# Designing a minibinder against a bacterial Trm112 family protein

The site on this bacterial Trm112 family protein mixes greasy side chains with acidic ones, mostly on loops. A binder must cover the leucines, isoleucines and methionine without leaving neighboring aspartates or backbone groups deprived of both water and a polar partner.

Target sequence: MGNVNLDKDLLAILCCPETKQAVHLADEPLIERLNDQVARGELRNKAGQPVKEKLDGGLIRADRKILYPVRDDIPVMLIDEGIPLEPYL

Starting binder sequence: SLAELKKEYIEIARDIIWNILQEYARDRRIGERHREAALEALDELSDSEELSREVRRIFRLMRRLILKIIERARRRAQ

The two are predicted to dock like this:
């Protein structure tokens, strides 16, 4: 995630829009694994839609069950665009 | 206490941000109306003299984020 450039104060107050749990920057190996799934057309978001765009990074929820994509330094904090992580851990 | 007031304002800011984002995601085809509403909310939050400088800074950061998210969503809707 060398390109995630978010203000630290903003990151500290962001939370899951569904559960209000804290979020943290995901590590690079996880993002690479998810991007492999994006390239193969196999990554699905919570709405069941294929994730077609490569992730620049992600915000992982504290319980590690959901990741919200970060693209162009924009955290996509939309409930339906969250990525359930269980199938890919 | 002052710390408790800051926490309450941060929770309000989060709720406003989340509501705007969810509403915009549901109604991308009516983007102009949602854009106008989001801009009005962001301006009001960023300029509120009833809030401390720290809280206003947080609202300004959130305003910038919301505008980026709206613009990205508009580009994808094309």
């Amino acid at each position: 995630m060398g390109n995630v450039n978010l203000d630290k104060d903003l990151l500290a107050i962001l939370c899951c829009p569904e559960t209000k749990q804290a979020v943290h920057l995901a590590d690079e190996p996880l993002i690479e694994r998810l991007n492999d799934q994006v390239a193969r057309g196999e990554l699905r978001n919570k709405a069941g839609q294929p994730v077609k765009e490569k992730l620049d990074g992600g915000l992982i929820r504290a319980d590690r069950k959901i990741l919200y994509p970060v693209r162009d330094d924009i955290p996509v904090m939309l409930i339906d665009e969250g990525i359930p992580l269980e199938p890919y851990l | 206490s002052l710390a408790e007031l800051k926490k309450e304002y941060i929770e309000i800011a989060r709720d406003i941000i989340w509501n705007i984002l969810q509403e915009y995601a549901r109604d991308r085809r009516i983007g102009e109306r949602h854009r106008e509403a989001a801009l009005e909310a962001l301006d009001e939050l960023s300029d509120s003299e009833e809030l401390s400088r720290e809280v206003r800074r947080i609202f300004r950061l959130m305003r910038r984020l919301i505008l980026k998210i709206i613009e990205r969503a508009r580009r994808r809707a094309q």

All structures here are computed, and each verdict on binding is a prediction from a modeled interface, not a measurement. The helical, 78-residue starting binder has no reliable placement on the target. It is the first baseline, meaning the best design so far, and only a candidate with stronger predicted binding replaces the baseline and passes on its swaps. Residues belong to the binder unless marked as the target's.

1. What do Gln22Arg and Arg57Asn do? Result: Predicted binding is about the same, so the baseline stays. The candidate does settle into a position, with Arg22 against target Leu78 and Asn57 lacking a steady partner.

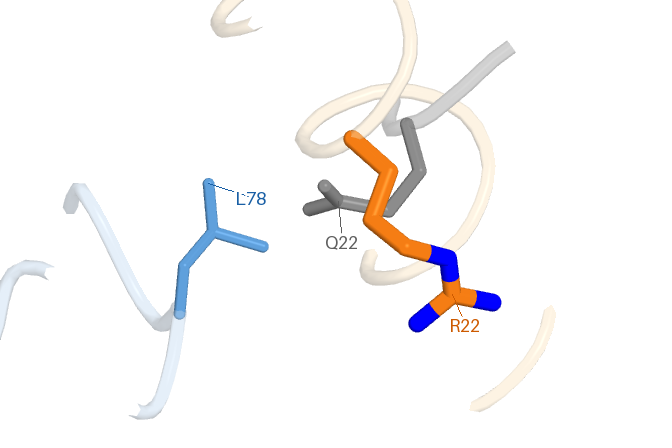
Gln22Arg near target Leu78, with the old binder overlaid on the new pose; close-ups show old side chains gray, new ones orange and target residues blue. The close-ups each come from a single predicted structure, whose polar contacts are dashed; the discussion ignores those that don't recur across predictions.

2. How do Ala25Ile, Leu65Gln and Lys68Thr fare? Result: Predicted binding is weaker. Neither design docks reliably, so contacts cannot explain the loss.

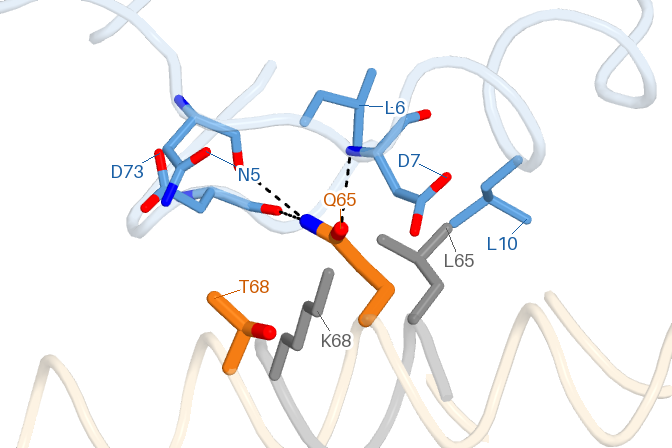
Leu65Gln and Lys68Thr in overlay near target Asn5, Leu6, Asp7, Leu10 and Asp73.

3. What follows from Asp15Gln, Leu21Ile and Leu61His? Result: The candidate is predicted to bind more weakly. Its placement is as uncertain as the baseline's, leaving the cause unknown.

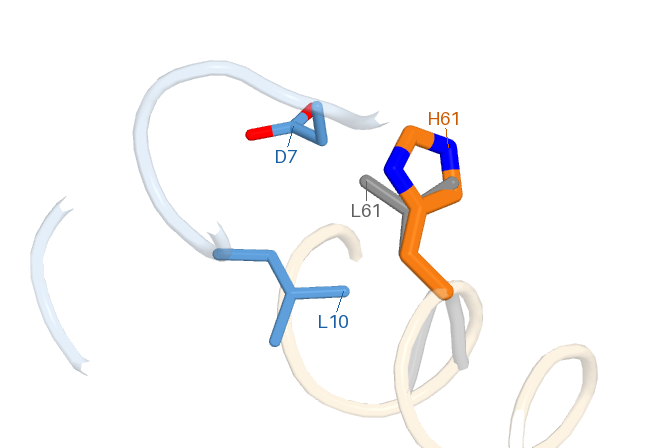
Leu61His in overlay near target Asp7 and Leu10.

4. What does Leu61Ile do alone? Result: Predicted binding is essentially unchanged, and the swap is not kept. Ile61, on helix 3, rests against target Asp9 and Leu10, but a defined position brings no clear advantage.

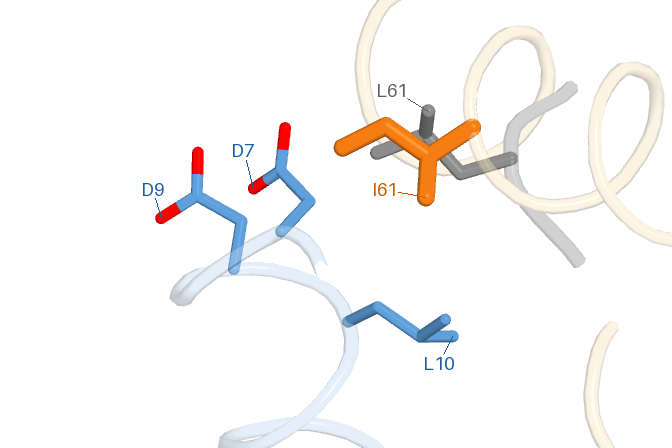
Leu61Ile beside target Asp7, Asp9 and Leu10.

5. What about Leu21Met with Leu65Arg? Result: Predicted binding weakens. Helix 3 trades a hydrophobic side chain for a charged one, but there is no dependable pose to interpret.

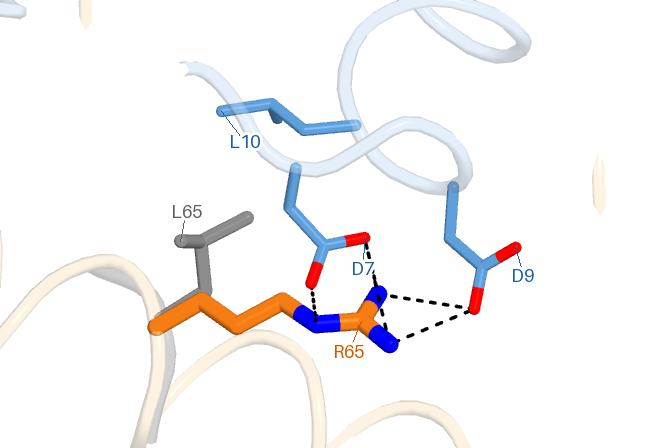
Leu65Arg in overlay near target Asp7, Asp9 and Leu10.

6. How do Ile17Val and Leu61Ala fare? Result: Predicted binding is stronger, and this candidate becomes the baseline. Ala61 sits against target Asp7, while Val17, on helix 1, makes no lasting contact. Smaller side chains may let the helices seat better, though neither swap can be credited alone.

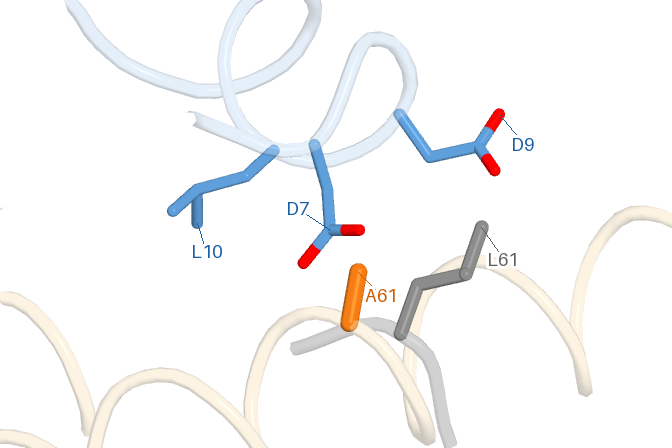
Leu61Ala in overlay near target Asp7, Asp9 and Leu10.

7. What comes of Arg14Asn, Arg64Glu and Ile69Val? Result: Weaker binding is predicted, and the pose becomes uncertain. In the baseline, Arg14 touches target Ile13, Ile69 touches target Ile74, and Arg64 forms a salt bridge with target Asp7. Glu64 would face a like charge, one plausible contributor.

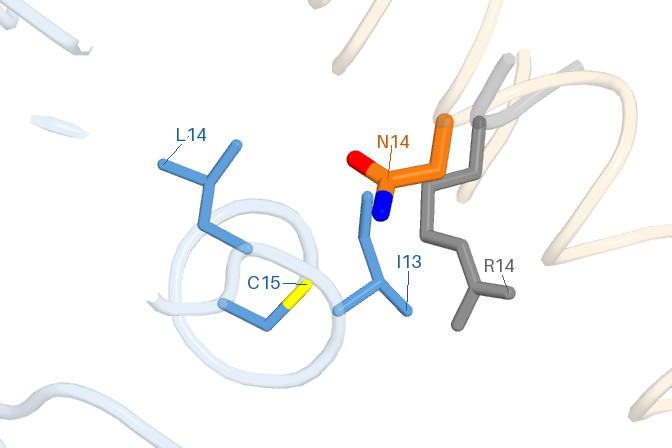
Arg14Asn beside target Ile13, Leu14 and Cys15.

8. What do Ala61Val and Arg75Tyr do? Result: They weaken predicted binding. Val61 still meets target Asp7, but Tyr75 gives up the arginine's salt bridge to target Asp72. Lys68 exchanges a hydrogen bond to the backbone of target Asn5 for a salt bridge with target Asp73. Either the lost pairings or valine's branched bulk could be responsible.

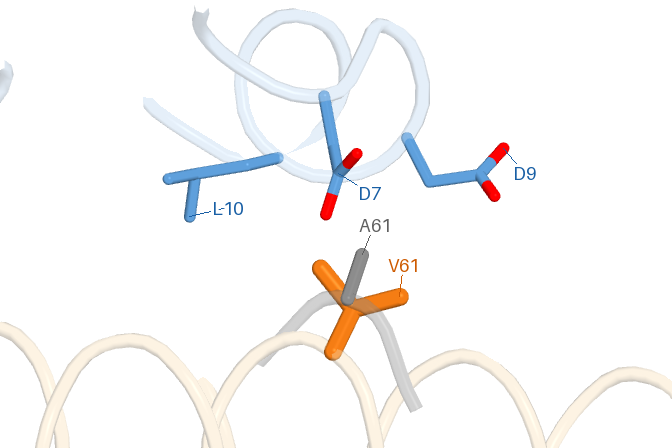
Ala61Val beside target Asp7, Asp9 and Leu10.

9. What happens with Arg26Trp, Ala61Lys and Arg72Tyr? Result: Predicted binding holds about level, so the baseline stays. The binder shifts, and Lys61 forms salt bridges with target Asp7 and Asp9. Position 26 moves from grazing target Leu78 to meeting target Asp80, while position 72 leaves target Asp72 and Ile74 for target Arg71 and Val76. Losses elsewhere, including Arg64's salt bridge, may cancel the gains.

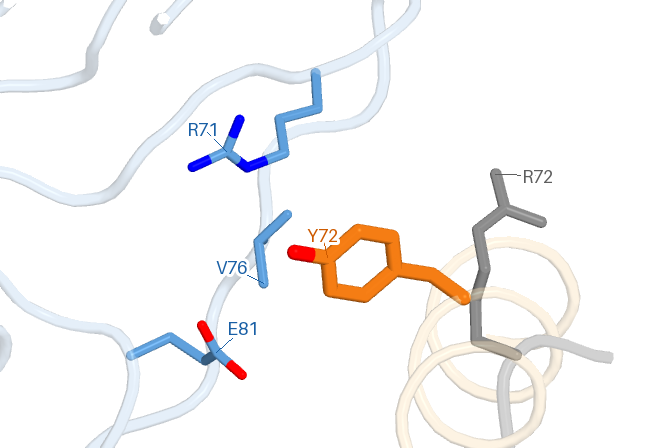
Arg72Tyr in overlay near target Arg71, Val76 and Glu81.

10. How do Arg14Phe and Leu65Gln fare? Result: Predicted binding is far weaker, with no reliable docking. The baseline's Arg14 and Leu65 cover target Ile13 and Leu10, respectively. Polar glutamine probably suits that leucine poorly, although losing Arg14 may matter too.

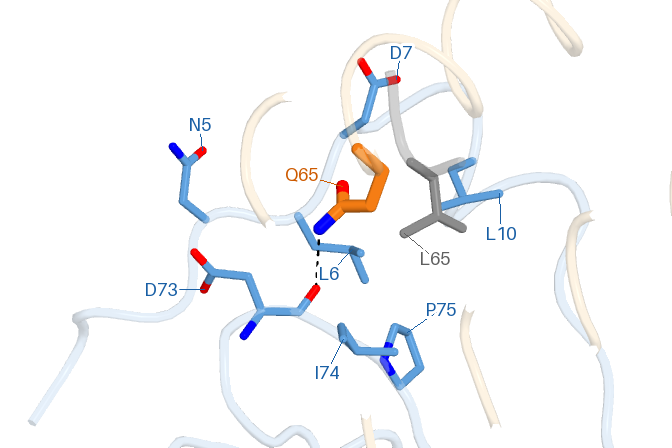
Leu65Gln with nearby target residues, including Leu6, Leu10 and Pro75.

11. What follows from Ala25Gly and Ala61Leu? Result: Binding is expected to be weaker. Gly25 loses alanine's contacts with target Val76 and Leu78. Leu61 still touches target Asp7, but the binder shifts, and Arg57 replaces Arg64 as that aspartate's charged partner. Glycine may loosen helix 1, and leucine may alter how helix 3 sits.

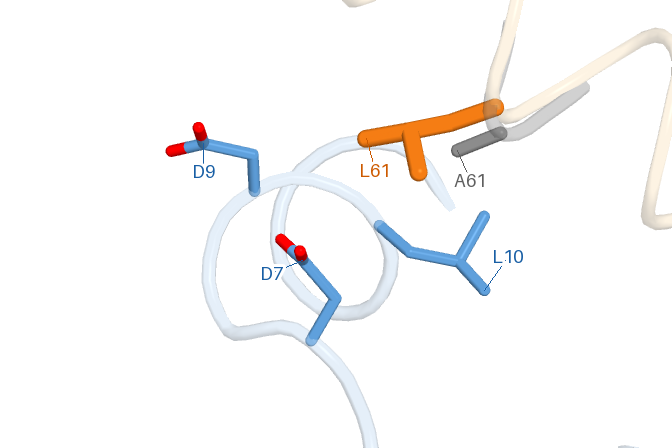
Ala61Leu in overlay near target Asp7, Asp9 and Leu10.

12. What do Arg14Gln, Tyr24Met and Arg72Ser do? Result: Predicted binding weakens, and the binder can no longer be placed with confidence. In the baseline, Arg72 pairs with both the charge and the backbone of target Asp72, and joins Tyr24 against target Ile74. Short, neutral serine is unlikely to do all this, though the other swaps may share the blame.

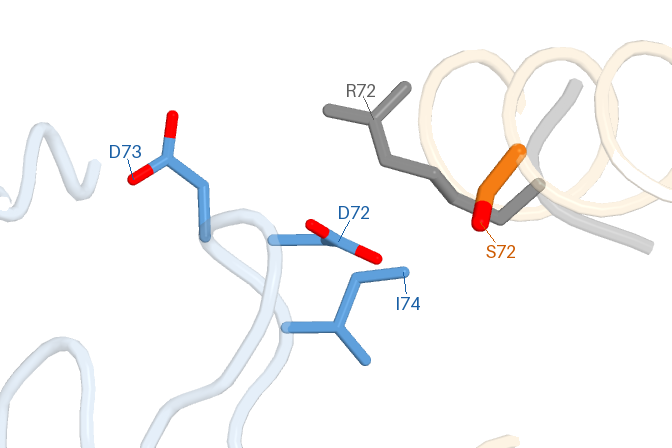
Arg72Ser beside target Asp72, Asp73 and Ile74.

13. What about Gln22Pro with Ala25Pro? Result: The prediction is weaker binding, without a settled pose. The baseline's Gln22 hydrogen-bonds to the backbone of target Met77, and Ala25 touches target Val76 and Leu78. Proline lacks the backbone hydrogen that a helix needs, so two of them probably distort this stretch.

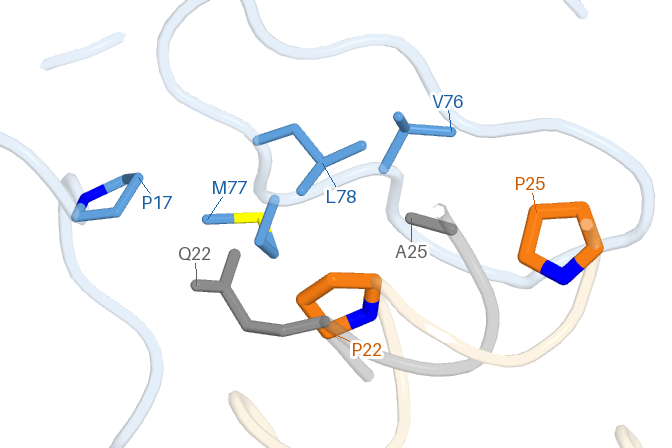
Gln22Pro and Ala25Pro near target Pro17, Val76, Met77 and Leu78.

14. What comes of Met62Ser and Leu65Phe? Result: Predicted binding strengthens, and both swaps enter the baseline. Where Leu65 touches target Leu10, Phe65 spans target Leu6, Leu10 and Pro75. Ser62 only grazes target Ile13, which methionine covers, while Val17 now reaches target Leu10. The ring's broader hydrophobic coverage is a likely benefit, though it is not tested alone.

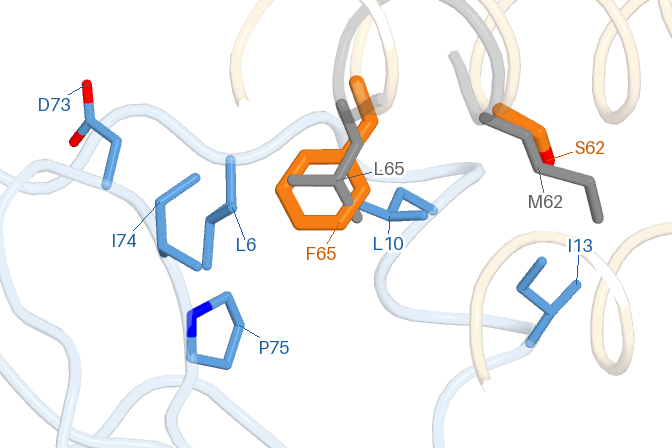
Leu65Phe and Met62Ser with target residues including Leu6, Leu10, Ile13 and Pro75.

15. How do Arg26Tyr and Phe65Gly fare? Result: Far weaker binding is predicted, and the placement becomes unreliable. Glycine removes the ring spanning target Leu6, Leu10 and Pro75, probably leaving that patch uncovered. Replacing Arg26, which lies against target Leu78, may add to the loss.

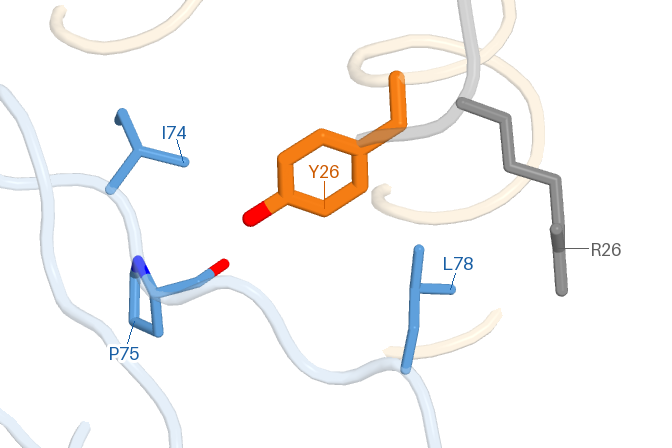
Arg26Tyr laid onto the earlier design's pose, near target Ile74, Pro75 and Leu78.

16. What does Trp18His do alone? Result: It gives stronger predicted binding and joins the baseline. On helix 1, Trp18 lies against target Pro17 and Met77. His18 keeps the methionine contact, touches target Cys15 and hydrogen-bonds to its backbone. The smaller, polar ring seems to fit this loop better. Elsewhere, Ile10 gains contact with target Ile13 and Gln22 with target Leu78, while Lys68 lets go of target Asn5 and Asp73.

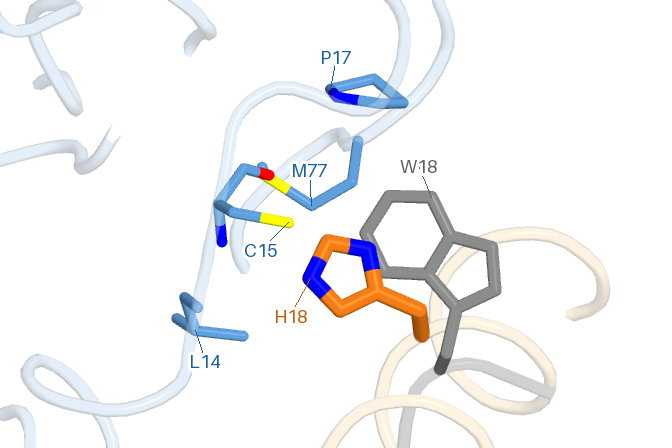
Trp18His beside target Leu14, Cys15, Pro17 and Met77.

17. What happens with Gln22Asn and Ser62Ala? Result: Predicted binding is weaker. Asn22 still touches target Leu78 but loses the hydrogen bond to the backbone of target Met77, perhaps because it is one carbon shorter. Ala62, like serine, only skims the target, yet Phe65 also loses target Leu6 and Ile69 loses target Ile74.

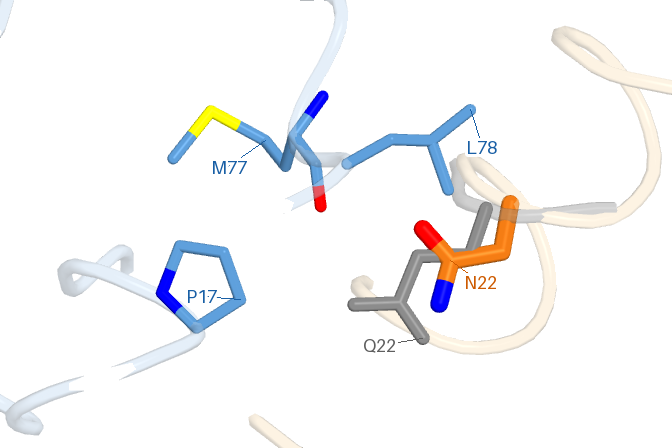
Gln22Asn beside target Pro17, Met77 and Leu78.

18. What follows from His18Trp and Ile20Phe? Result: The candidate is predicted to bind far more weakly. Trp18 returns to target Pro17 and forfeits the hydrogen bond to target Cys15, while Gln22 and Arg26 leave target Leu78. The drop exceeds the gain from Trp18His, suggesting that Phe20 adds an indirect cost, since neither residue at position 20 steadily touches the target.

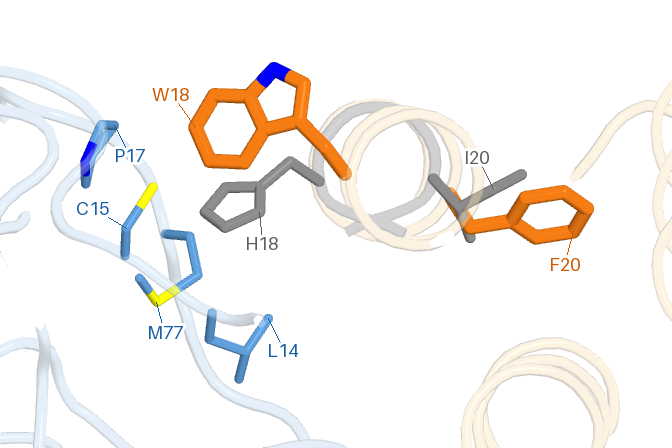
His18Trp and Ile20Phe with target Leu14, Cys15, Pro17 and Met77.

19. What do Ser46Gly, Ser48Asp and Arg53Ala do? Result: Predicted binding is stronger, and all three are kept. They lie in helix 2, the following loop and helix 3, with no steady target contact before or after. Arg57 stops packing against target Asp9, which does not explain the gain. An effect on the binder's own fold is possible.

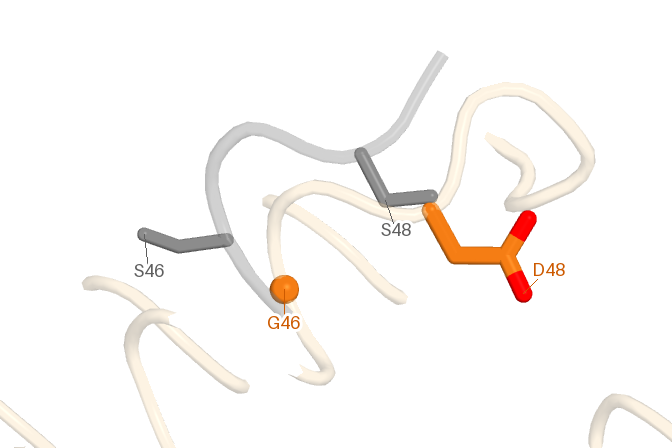
Ser46Gly and Ser48Asp, with no target residue close enough to draw.

Candidate 19 is the best design overall, with a confidently modeled interface and far stronger predicted binding than the start. It carries Ile17Val, Trp18His, Ser46Gly, Ser48Asp, Arg53Ala, Leu61Ala, Met62Ser and Leu65Phe.

Final binder sequence: SLAELKKEYIEIARDIVHNILQEYARDRRIGERHREAALEALDELGDDEELSAEVRRIFRASRRFILKIIERARRRAQ

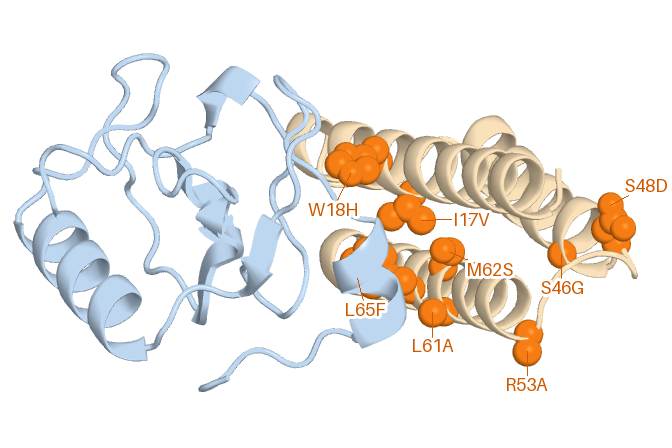
The final complex, with the target pale blue, the binder pale orange and side chains that differ from the start as orange spheres.

For this target, the predictions favor hydrophobic coverage edged with polar partners, supplied by helices 1 and 3. On helix 3, that means a large hydrophobic side chain, Phe65, over target Leu6, Leu10 and Pro75, with Ile58 on target Ile13 and Ile69 on target Ile74. Positively charged Arg57, Arg64 and Arg72 pair with target Asp9, Asp7 and Asp72, respectively. Small alanine suits position 61, although lysine is tolerated alongside other swaps.

On helix 1, the predictions favor side chains that hydrogen-bond to the target's backbone: Arg14 to target Ile13, His18 to target Cys15 and Gln22 to target Met77. Around them, Val17, Leu21, Tyr24 and Ala25 cover hydrophobic surface. Only His18's benefit is isolated by a single swap.

The predictions disfavor tryptophan at binder position 18. On the less certain evidence of combined swaps, they also argue against polar residues or glycine at 65, an acid at 64, replacing Arg14, shortening Gln22, serine at 72, phenylalanine at 20, and proline or glycine in the contacting stretch of helix 1.